# Nanobody Recognition of a DUF3786 Domain: Reading an Interface Mutant by Mutant

The target is a DUF3786 domain-containing protein from Blautia, and the binder is a nanobody, numbered straight along the chain shown.

Target sequence: MQNTYTISYPEFEIHCIDKSDKDAILCNDIHAKILMLRYFSEGDYMKATGSFLSYRDLPWGEVYYRQFYGRCIMRLAKTYGNRQDVFKRLIEKLAGIRQKYGEVSYEFEVFRELKLCFILWSGDEEFPPSAQILFSDNFPMAFAAEDVAYLGDVILDYMKQEEFDI

Starting nanobody sequence: EVQLVESGGGLVQTGDSLRLSCAASGSLTRDDTVAWFRQAPGKQRELVARVDVLDDTEYADFAKVRFTISRDTAKQTVYLQMSSLRPEDTAVYYCAVVHLGRVYWGQGTQVTVSS

The two are predicted to dock like this:
Amino acid sequence: MQNTYTISYPEFEIHCIDKSDKDAILCNDIHAKILMLRYFSEGDYMKATGSFLSYRDLPWGEVYYRQFYGRCIMRLAKTYGNRQDVFKRLIEKLAGIRQKYGEVSYEFEVFRELKLCFILWSGDEEFPPSAQILFSDNFPMAFAAEDVAYLGDVILDYMKQEEFDI
Amino acid sequence: EVQLVESGGGLVQTGDSLRLSCAASGSLTRDDTVAWFRQAPGKQRELVARVDVLDDTEYADFAKVRFTISRDTAKQTVYLQMSSLRPEDTAVYYCAVVHLGRVYWGQGTQVTVSS
Repeated sequence: MQNTYTISYPEFEIHCIDKSDKDAILCNDIHAKILMLRYFSEGDYMKATGSFLSYRDLPWGEVYYRQFYGRCIMRLAKTYGNRQDVFKRLIEKLAGIRQKYGEVSYEFEVFRELKLCFILWSGDEEFPPSAQILFSDNFPMAFAAEDVAYLGDVILDYMKQEEFDI
Repeated sequence: EVQLVESGGGLVQTGDSLRLSCAASGSLTRDDTVAWFRQAPGKQRELVARVDVLDDTEYADFAKVRFTISRDTAKQTVYLQMSSLRPEDTAVYYCAVVHLGRVYWGQGTQVTVSS
């Protein structure tokens, strides 16, 4: 997310300086507001080492994996796995940087120092398309596994909204 | 790279049971989808059973009651337990693994069910 945000105190209302609140998905999504407040209130995170984690590598990630897989991984795969040109255009709006994984993959920053990697494979007659979502190894310092699932929802909702503009 | 070798096929009689094994020579994990397919002479290859990354199973209609797919990542093996075998189950049975978006196939093992 490349927009500039402010947080009002003590009401904890989030405002996007660069866009109207209606147009900035982070300002209009209740889950995004909660994630931003937790990110700002924790305030403390380590630099990533360049390594990435899967959701199951997160503390308690196995407990939430079924929900994360259905809400985020499967949604990513079903929506974009066979529409990779659309995916490329959308992820570039997030300032995504192409990576070497899968058929198509991009790394992008969602918060300062916190990065995601989306990876896609197309499907065929015998197997559906597939996807993977990886997290920079500093994510556990900022978010619990449940928070990370909400983050996935927010990003995919943003991409769906932006698809109408392309 | 994942290499898959099926075993446990053979000639059996109607009503018999067999357990097929698929040895994986790579990094089989719970993040992989595993499956068994079969191909009878002159027919298209068809799904028998699949286990996805959530451990949810899917069975073809002919397999739902009689066959059980399982996996053991510690032993790097995928299994298909077949019971109440019928002549129409005669086919080459193939193991498949989806690992990091790639599909790997074994060479197949022949199962022949006589009357």

Structures and binding effects alike are computational predictions here, not measurements.

## CDR2 and CDR1: Arg50 and Arg30

The first mutant carries Arg50Leu, in CDR2 of the binder. The substitution appears detrimental to predicted binding. In the baseline, meaning the best design so far, Arg50 makes only slight contact with target residues Glu126 and Phe127, and Leu50 settles on neither. A plausible reason is charge: leucine cannot offer the positive group that suits a site beside Glu126. The baseline stays as it is.

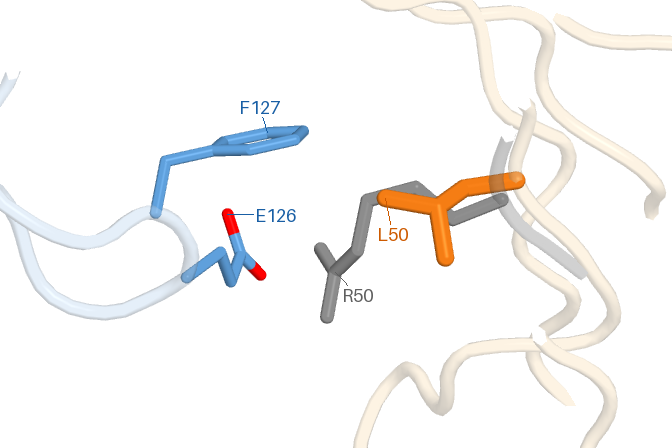
Close-up of Arg50Leu with target residues Glu126 and Phe127; the old side chain is gray, the new one orange and the target's residues blue. Each close-up shows one of several predicted models, with close polar atoms joined by dashes; the text goes by what most predictions agree on, which may be fewer bonds.

The next mutant carries Arg30Ser, in CDR1. Binding to the target under this substitution is predicted to be about preserved. Arg30 forms a salt bridge with the target's Glu62 but also sits close to Arg56, a like charge. Ser30 gives up the salt bridge and hydrogen-bonds to Arg56 instead. Perhaps losing an attraction and a repulsion together roughly balances out. The baseline keeps Arg30.

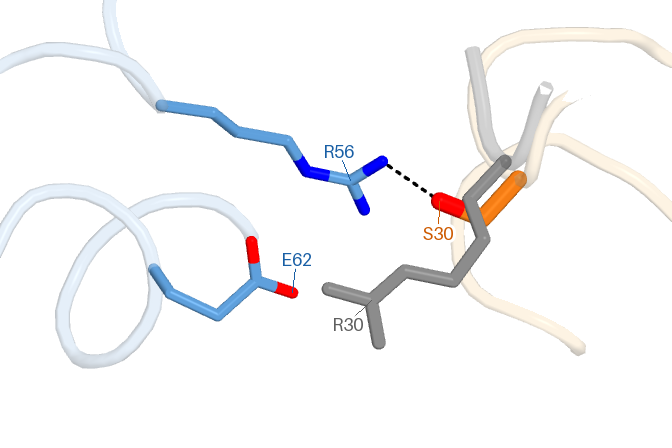
Close-up of Arg30Ser with target residues Arg56 and Glu62.

## CDR3 beside Asp124

Val103Lys, near the end of CDR3: a better binder, by prediction. Val103 packs against the target's Phe127. Lys103 keeps that packing and adds a salt bridge with Asp124, on the same target loop. The likely gain is charge, since a positive side chain now faces an acidic patch that valine could not answer. Lys103 joins the baseline.

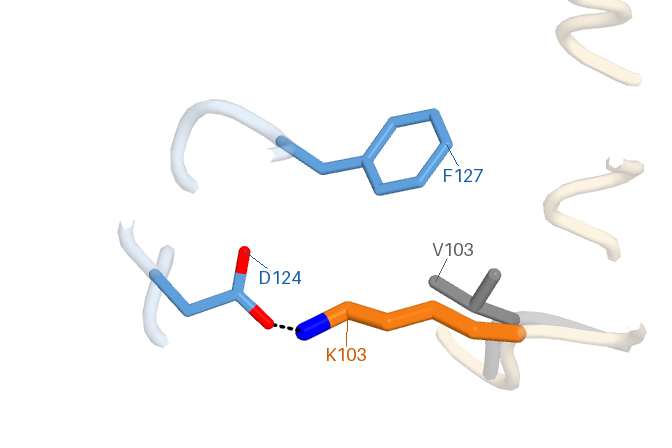
Close-up of Val103Lys with target residues Asp124 and Phe127.

The following mutant combines Arg50Gln with Lys103Glu. It may well bind the target less tightly than the baseline, the model predicts. Gln50 only grazes Phe127, much as Arg50 only grazes Glu126. Glu103 still packs on Phe127, but its negative charge now lies near Asp124 and Glu126, where the salt bridge used to be. Repulsion there is a reasonable suspect, though the pair does not separate the two effects. The baseline is unchanged.

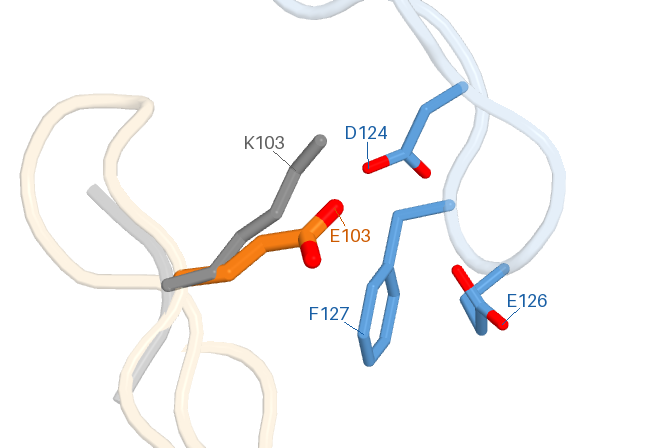
Close-up of Lys103Glu with target residues Asp124, Glu126 and Phe127.

## Leu54 in CDR2 and Leu100 in CDR3

Leu54Ile, in CDR2, is predicted to leave binding to the target about unchanged. Leu54 packs against Tyr65, Arg66 and Tyr69 on the target's helical face, and its backbone hydrogen-bonds to Arg66. Ile54 does all of this too, while the backbone of Arg30 gains a hydrogen bond to Arg56. The two side chains are similar in size and equally nonpolar, which probably explains the tie. Leu54 remains in the baseline.

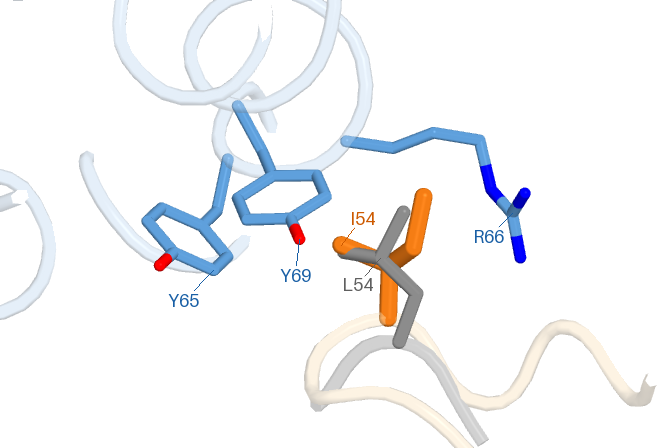
Close-up of Leu54Ile with target residues Tyr65, Arg66 and Tyr69.

Now Leu54Phe is paired with Leu100Ile, the second in CDR3. Carrying both, the binder is probably far weaker than the baseline, according to the prediction. Phe54 packs on the same three target residues but loses the backbone hydrogen bond to Arg66. Leu100 starts with a backbone hydrogen bond to the target's Trp121; Ile100 packs on that tryptophan instead. These modest changes do not account for so large a drop, and neither substitution can be singled out. The baseline stands.

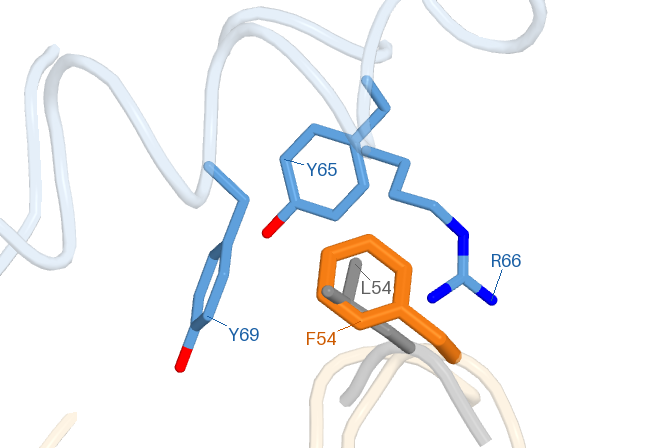
Close-up of Leu54Phe with target residues Tyr65, Arg66 and Tyr69.

## The middle of CDR3 and the charged edge

The next mutant joins Val98Glu and Gly101Arg, both in CDR3. Together they appear strongly detrimental to predicted binding. Val98 packs on the target's Phe127, while Gly101 lightly meets Trp121 and Ser130. In the mutant, the model cannot place either new side chain reliably. One inference is that a charged group at position 98 suits the aromatic Phe127 less well than nonpolar valine, but the pair leaves the blame shared. The baseline is retained.

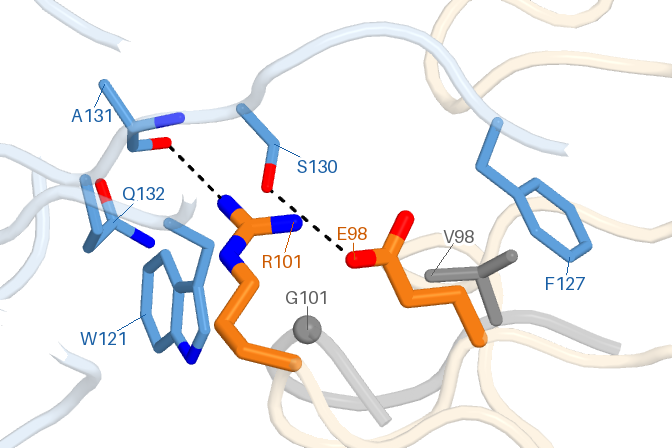
Close-up of Gly101Arg and Val98Glu with target residues Trp121, Phe127, Ser130, Ala131 and Gln132.

Arg30Tyr in CDR1 comes together with Asp56Phe in CDR2. Binding to the target under this pair is predicted to be impaired. Tyr30 only brushes Arg56 and no longer pairs with Glu62. Asp56 holds a salt bridge with the target's Arg66, and Phe56 finds no lasting contact. Nearby, Val53 loses its backbone hydrogen bond to Arg56 and Leu54 its packing on Tyr65, although Asp31 now packs on Arg56 and Arg50 on Phe127. The uncharged replacements leave two salt bridges unfilled, a likely part of the cost. The earlier Arg30Ser result hints that the one to Glu62 is dispensable, but Asp56Phe is not tested alone. The baseline does not move.

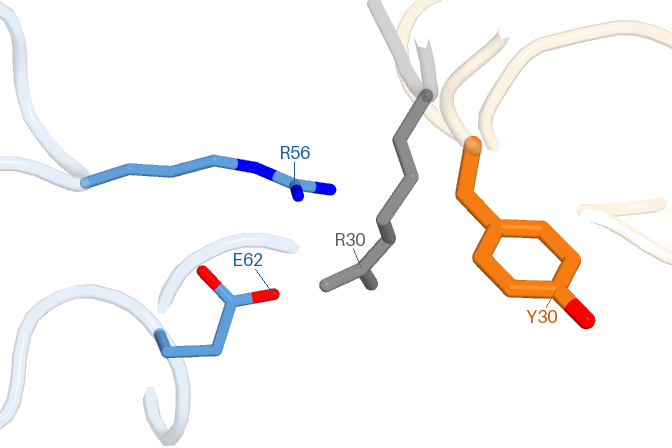
Close-up of Arg30Tyr with target residues Arg56 and Glu62.

Leu100Tyr plus Gly101Glu, side by side in CDR3: a far worse binder, by prediction. On paper the contacts look richer. Tyr100 packs on Trp121 and Gln132 and hydrogen-bonds to Gln132; Glu101 packs on and hydrogen-bonds to Trp121. The one listed loss is distant, the backbone hydrogen bond from Val53 to Arg56. The contacts therefore do not explain the result, a useful warning against judging a design by counting them. The baseline is kept.

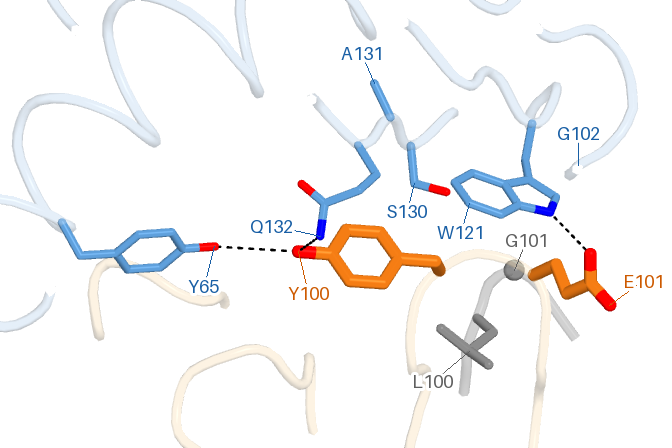
Close-up of Leu100Tyr and Gly101Glu with target residues Tyr65, Gly102, Trp121, Ser130, Ala131 and Gln132.

## Arg30, Val53 and Ala35 around the helical face

Arg30Glu is combined with Val53His, in CDR1 and CDR2. This mutant may well bind the target far less tightly than the baseline, the model predicts. Val53 normally packs on Tyr69 and hydrogen-bonds to Arg56 through its backbone, and Arg30 pairs with Glu62. Neither replacement gets a dependable position in the model. Glu30 would bring a negative charge toward Glu62, which may contribute, but the role of His53 cannot be separated. The baseline is untouched.

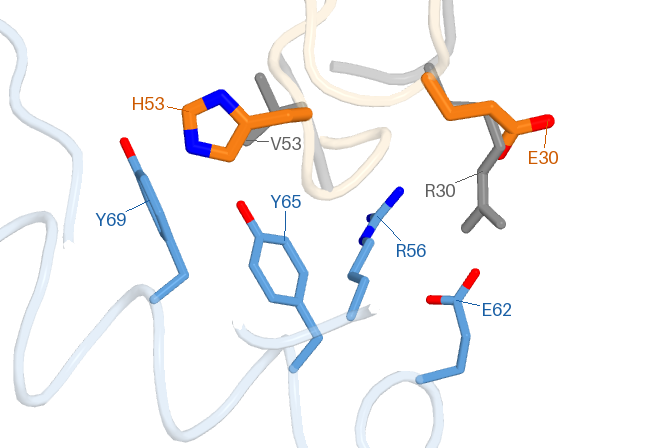
Close-up of Val53His and Arg30Glu with target residues Arg56, Glu62, Tyr65 and Tyr69.

Ala35Trp, in CDR1, is joined by Val53Leu. The pair is predicted to weaken binding to the target greatly. Trp35 still packs on Phe127, as Ala35 does, and reaches Pro128 as well. Leu53 packs on Tyr65, Arg66 and Tyr69 and takes up a backbone hydrogen bond to Arg66, the one Leu54 loses, while the bond to Arg56 disappears. Tryptophan is far larger than alanine, so crowding is possible, but which substitution does the harm stays open. The baseline holds.

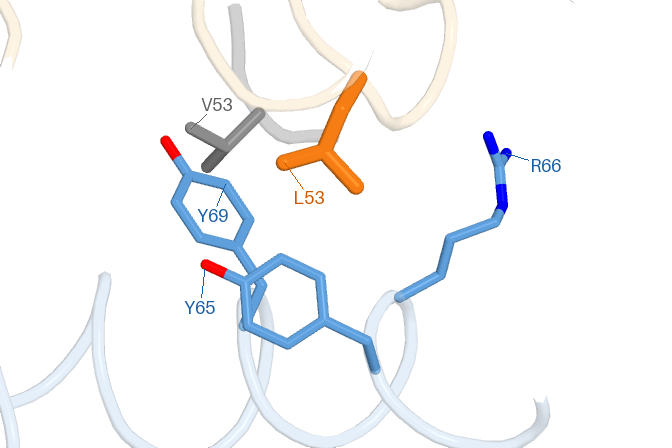
Close-up of Val53Leu, the old binder laid onto the new pose, with target residues Tyr65, Arg66 and Tyr69.

## Positions 101 and 30

Gly101Ala returns to CDR3, on its own this time. Carrying it, the binder is probably stronger than the baseline, as predicted. Gly101 only skims Trp121 and Ser130, whereas Ala101 packs on Ile119, Leu120 and Trp121. Elsewhere, Arg30 gains a backbone hydrogen bond to Arg56, Asp31 a hydrogen bond to Ser54, and Arg50 packing on Phe127. Leu54 and Leu100 lose their backbone hydrogen bonds, and Trp105 its packing on Phe127. A small nonpolar group probably suits this largely nonpolar strand. Ala101 enters the baseline alongside Lys103.

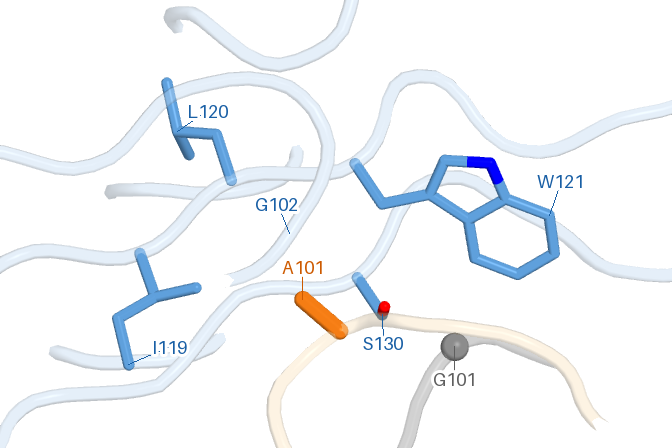
Close-up of Gly101Ala with target residues Gly102, Ile119, Leu120, Trp121 and Ser130.

Arg30Asp reverses the charge in CDR1, with nothing else altered. It appears strongly detrimental to predicted binding. In the current baseline Arg30 packs on Arg56, hydrogen-bonds to it through its backbone, and keeps the salt bridge with Glu62. Asp30 has no trustworthy placement. Its negative charge would face Glu62 unfavorably, a likely factor that neutral Ser30 avoids. Arg30 stays in the baseline.

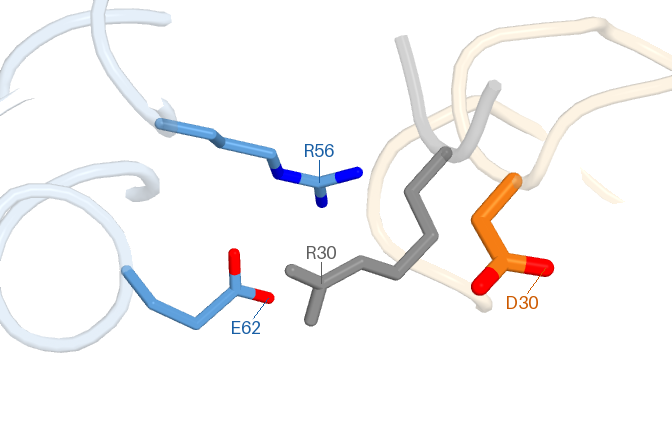
Close-up of Arg30Asp with target residues Arg56 and Glu62.

## CDR2 on the helix, CDR3 on the acidic loop

Val53Pro and Asp56Glu are made together in CDR2. Binding to the target under the two is predicted to be improved. Pro53 keeps the backbone hydrogen bond to Arg56 and the packing on Tyr65 and Tyr69; Glu56 keeps the salt bridge with Arg66. Each replacement preserves the character of the original, nonpolar at 53 and negative at 56, which fits binding being maintained. The contacts do not show where the gain arises, or which substitution brings it. Both enter the baseline.

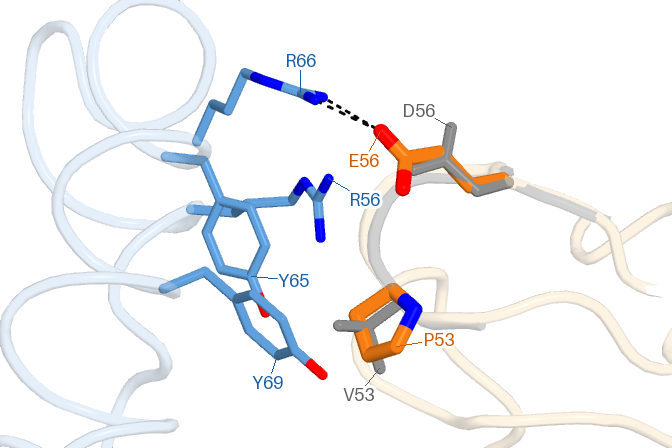
Close-up of Val53Pro and Asp56Glu with target residues Arg56, Tyr65, Arg66 and Tyr69.

Lys103Arg: about no change in binding, by prediction. Lys103 now packs on Trp121 and Phe127 and pairs with both Asp124 and Glu126. Arg103 keeps the packing and the salt bridge with Asp124 but drops the one with Glu126. Asp31 gains a hydrogen bond to Gln132, Ala101 packs on Ala131, and Trp105 on Phe127. The shared positive charge probably matters more than the choice between the two side chains. The baseline keeps Lys103.

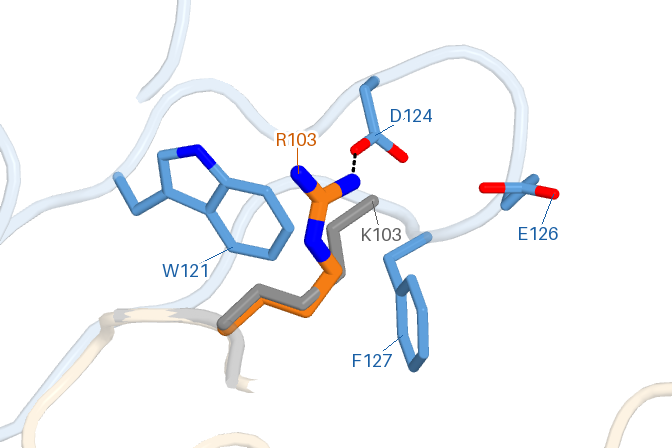
Close-up of Lys103Arg with target residues Trp121, Asp124, Glu126 and Phe127.

## The resulting complex

The best design overall carries Val53Pro, Asp56Glu, Gly101Ala and Val103Lys, and is predicted to bind far better than the starting nanobody.

Final nanobody sequence: EVQLVESGGGLVQTGDSLRLSCAASGSLTRDDTVAWFRQAPGKQRELVARVDPLDETEYADFAKVRFTISRDTAKQTVYLQMSSLRPEDTAVYYCAVVHLARKYWGQGTQVTVSS

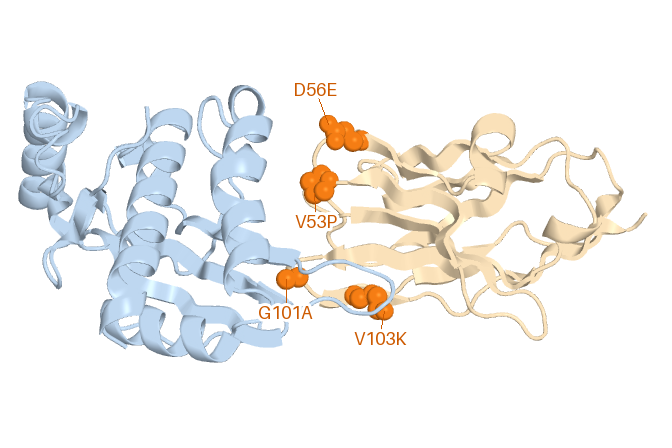
The whole final complex, target pale blue and binder pale orange, with the side chains that differ from the start as orange spheres.

## What this target wants from a binder

The predictions favor a positive side chain at binder position 103, facing Asp124 and Glu126: lysine and arginine do about equally well. Position 101 favors small, nonpolar alanine over glycine; arginine and glutamate there appear only in poor pairs. At position 30, arginine and serine are about equal, while aspartate is strongly disfavored near Glu62.

On the helical face, leucine or isoleucine serves at position 54. Proline at 53 and glutamate at 56 are favored as a pair, with 56 salt-bridged to Arg66. Arginine is preferred to leucine at 50. Keeping valine at 98, leucine at 100 and alanine at 35 is the cautious choice, since their replacements are tested only in combinations that fare badly.

What to avoid, then, is negative charge near Glu62 or the Asp124 and Glu126 loop and, less certainly, bulky or charged replacements in the middle of CDR3. Extra contacts alone are no guarantee of a better predicted binder.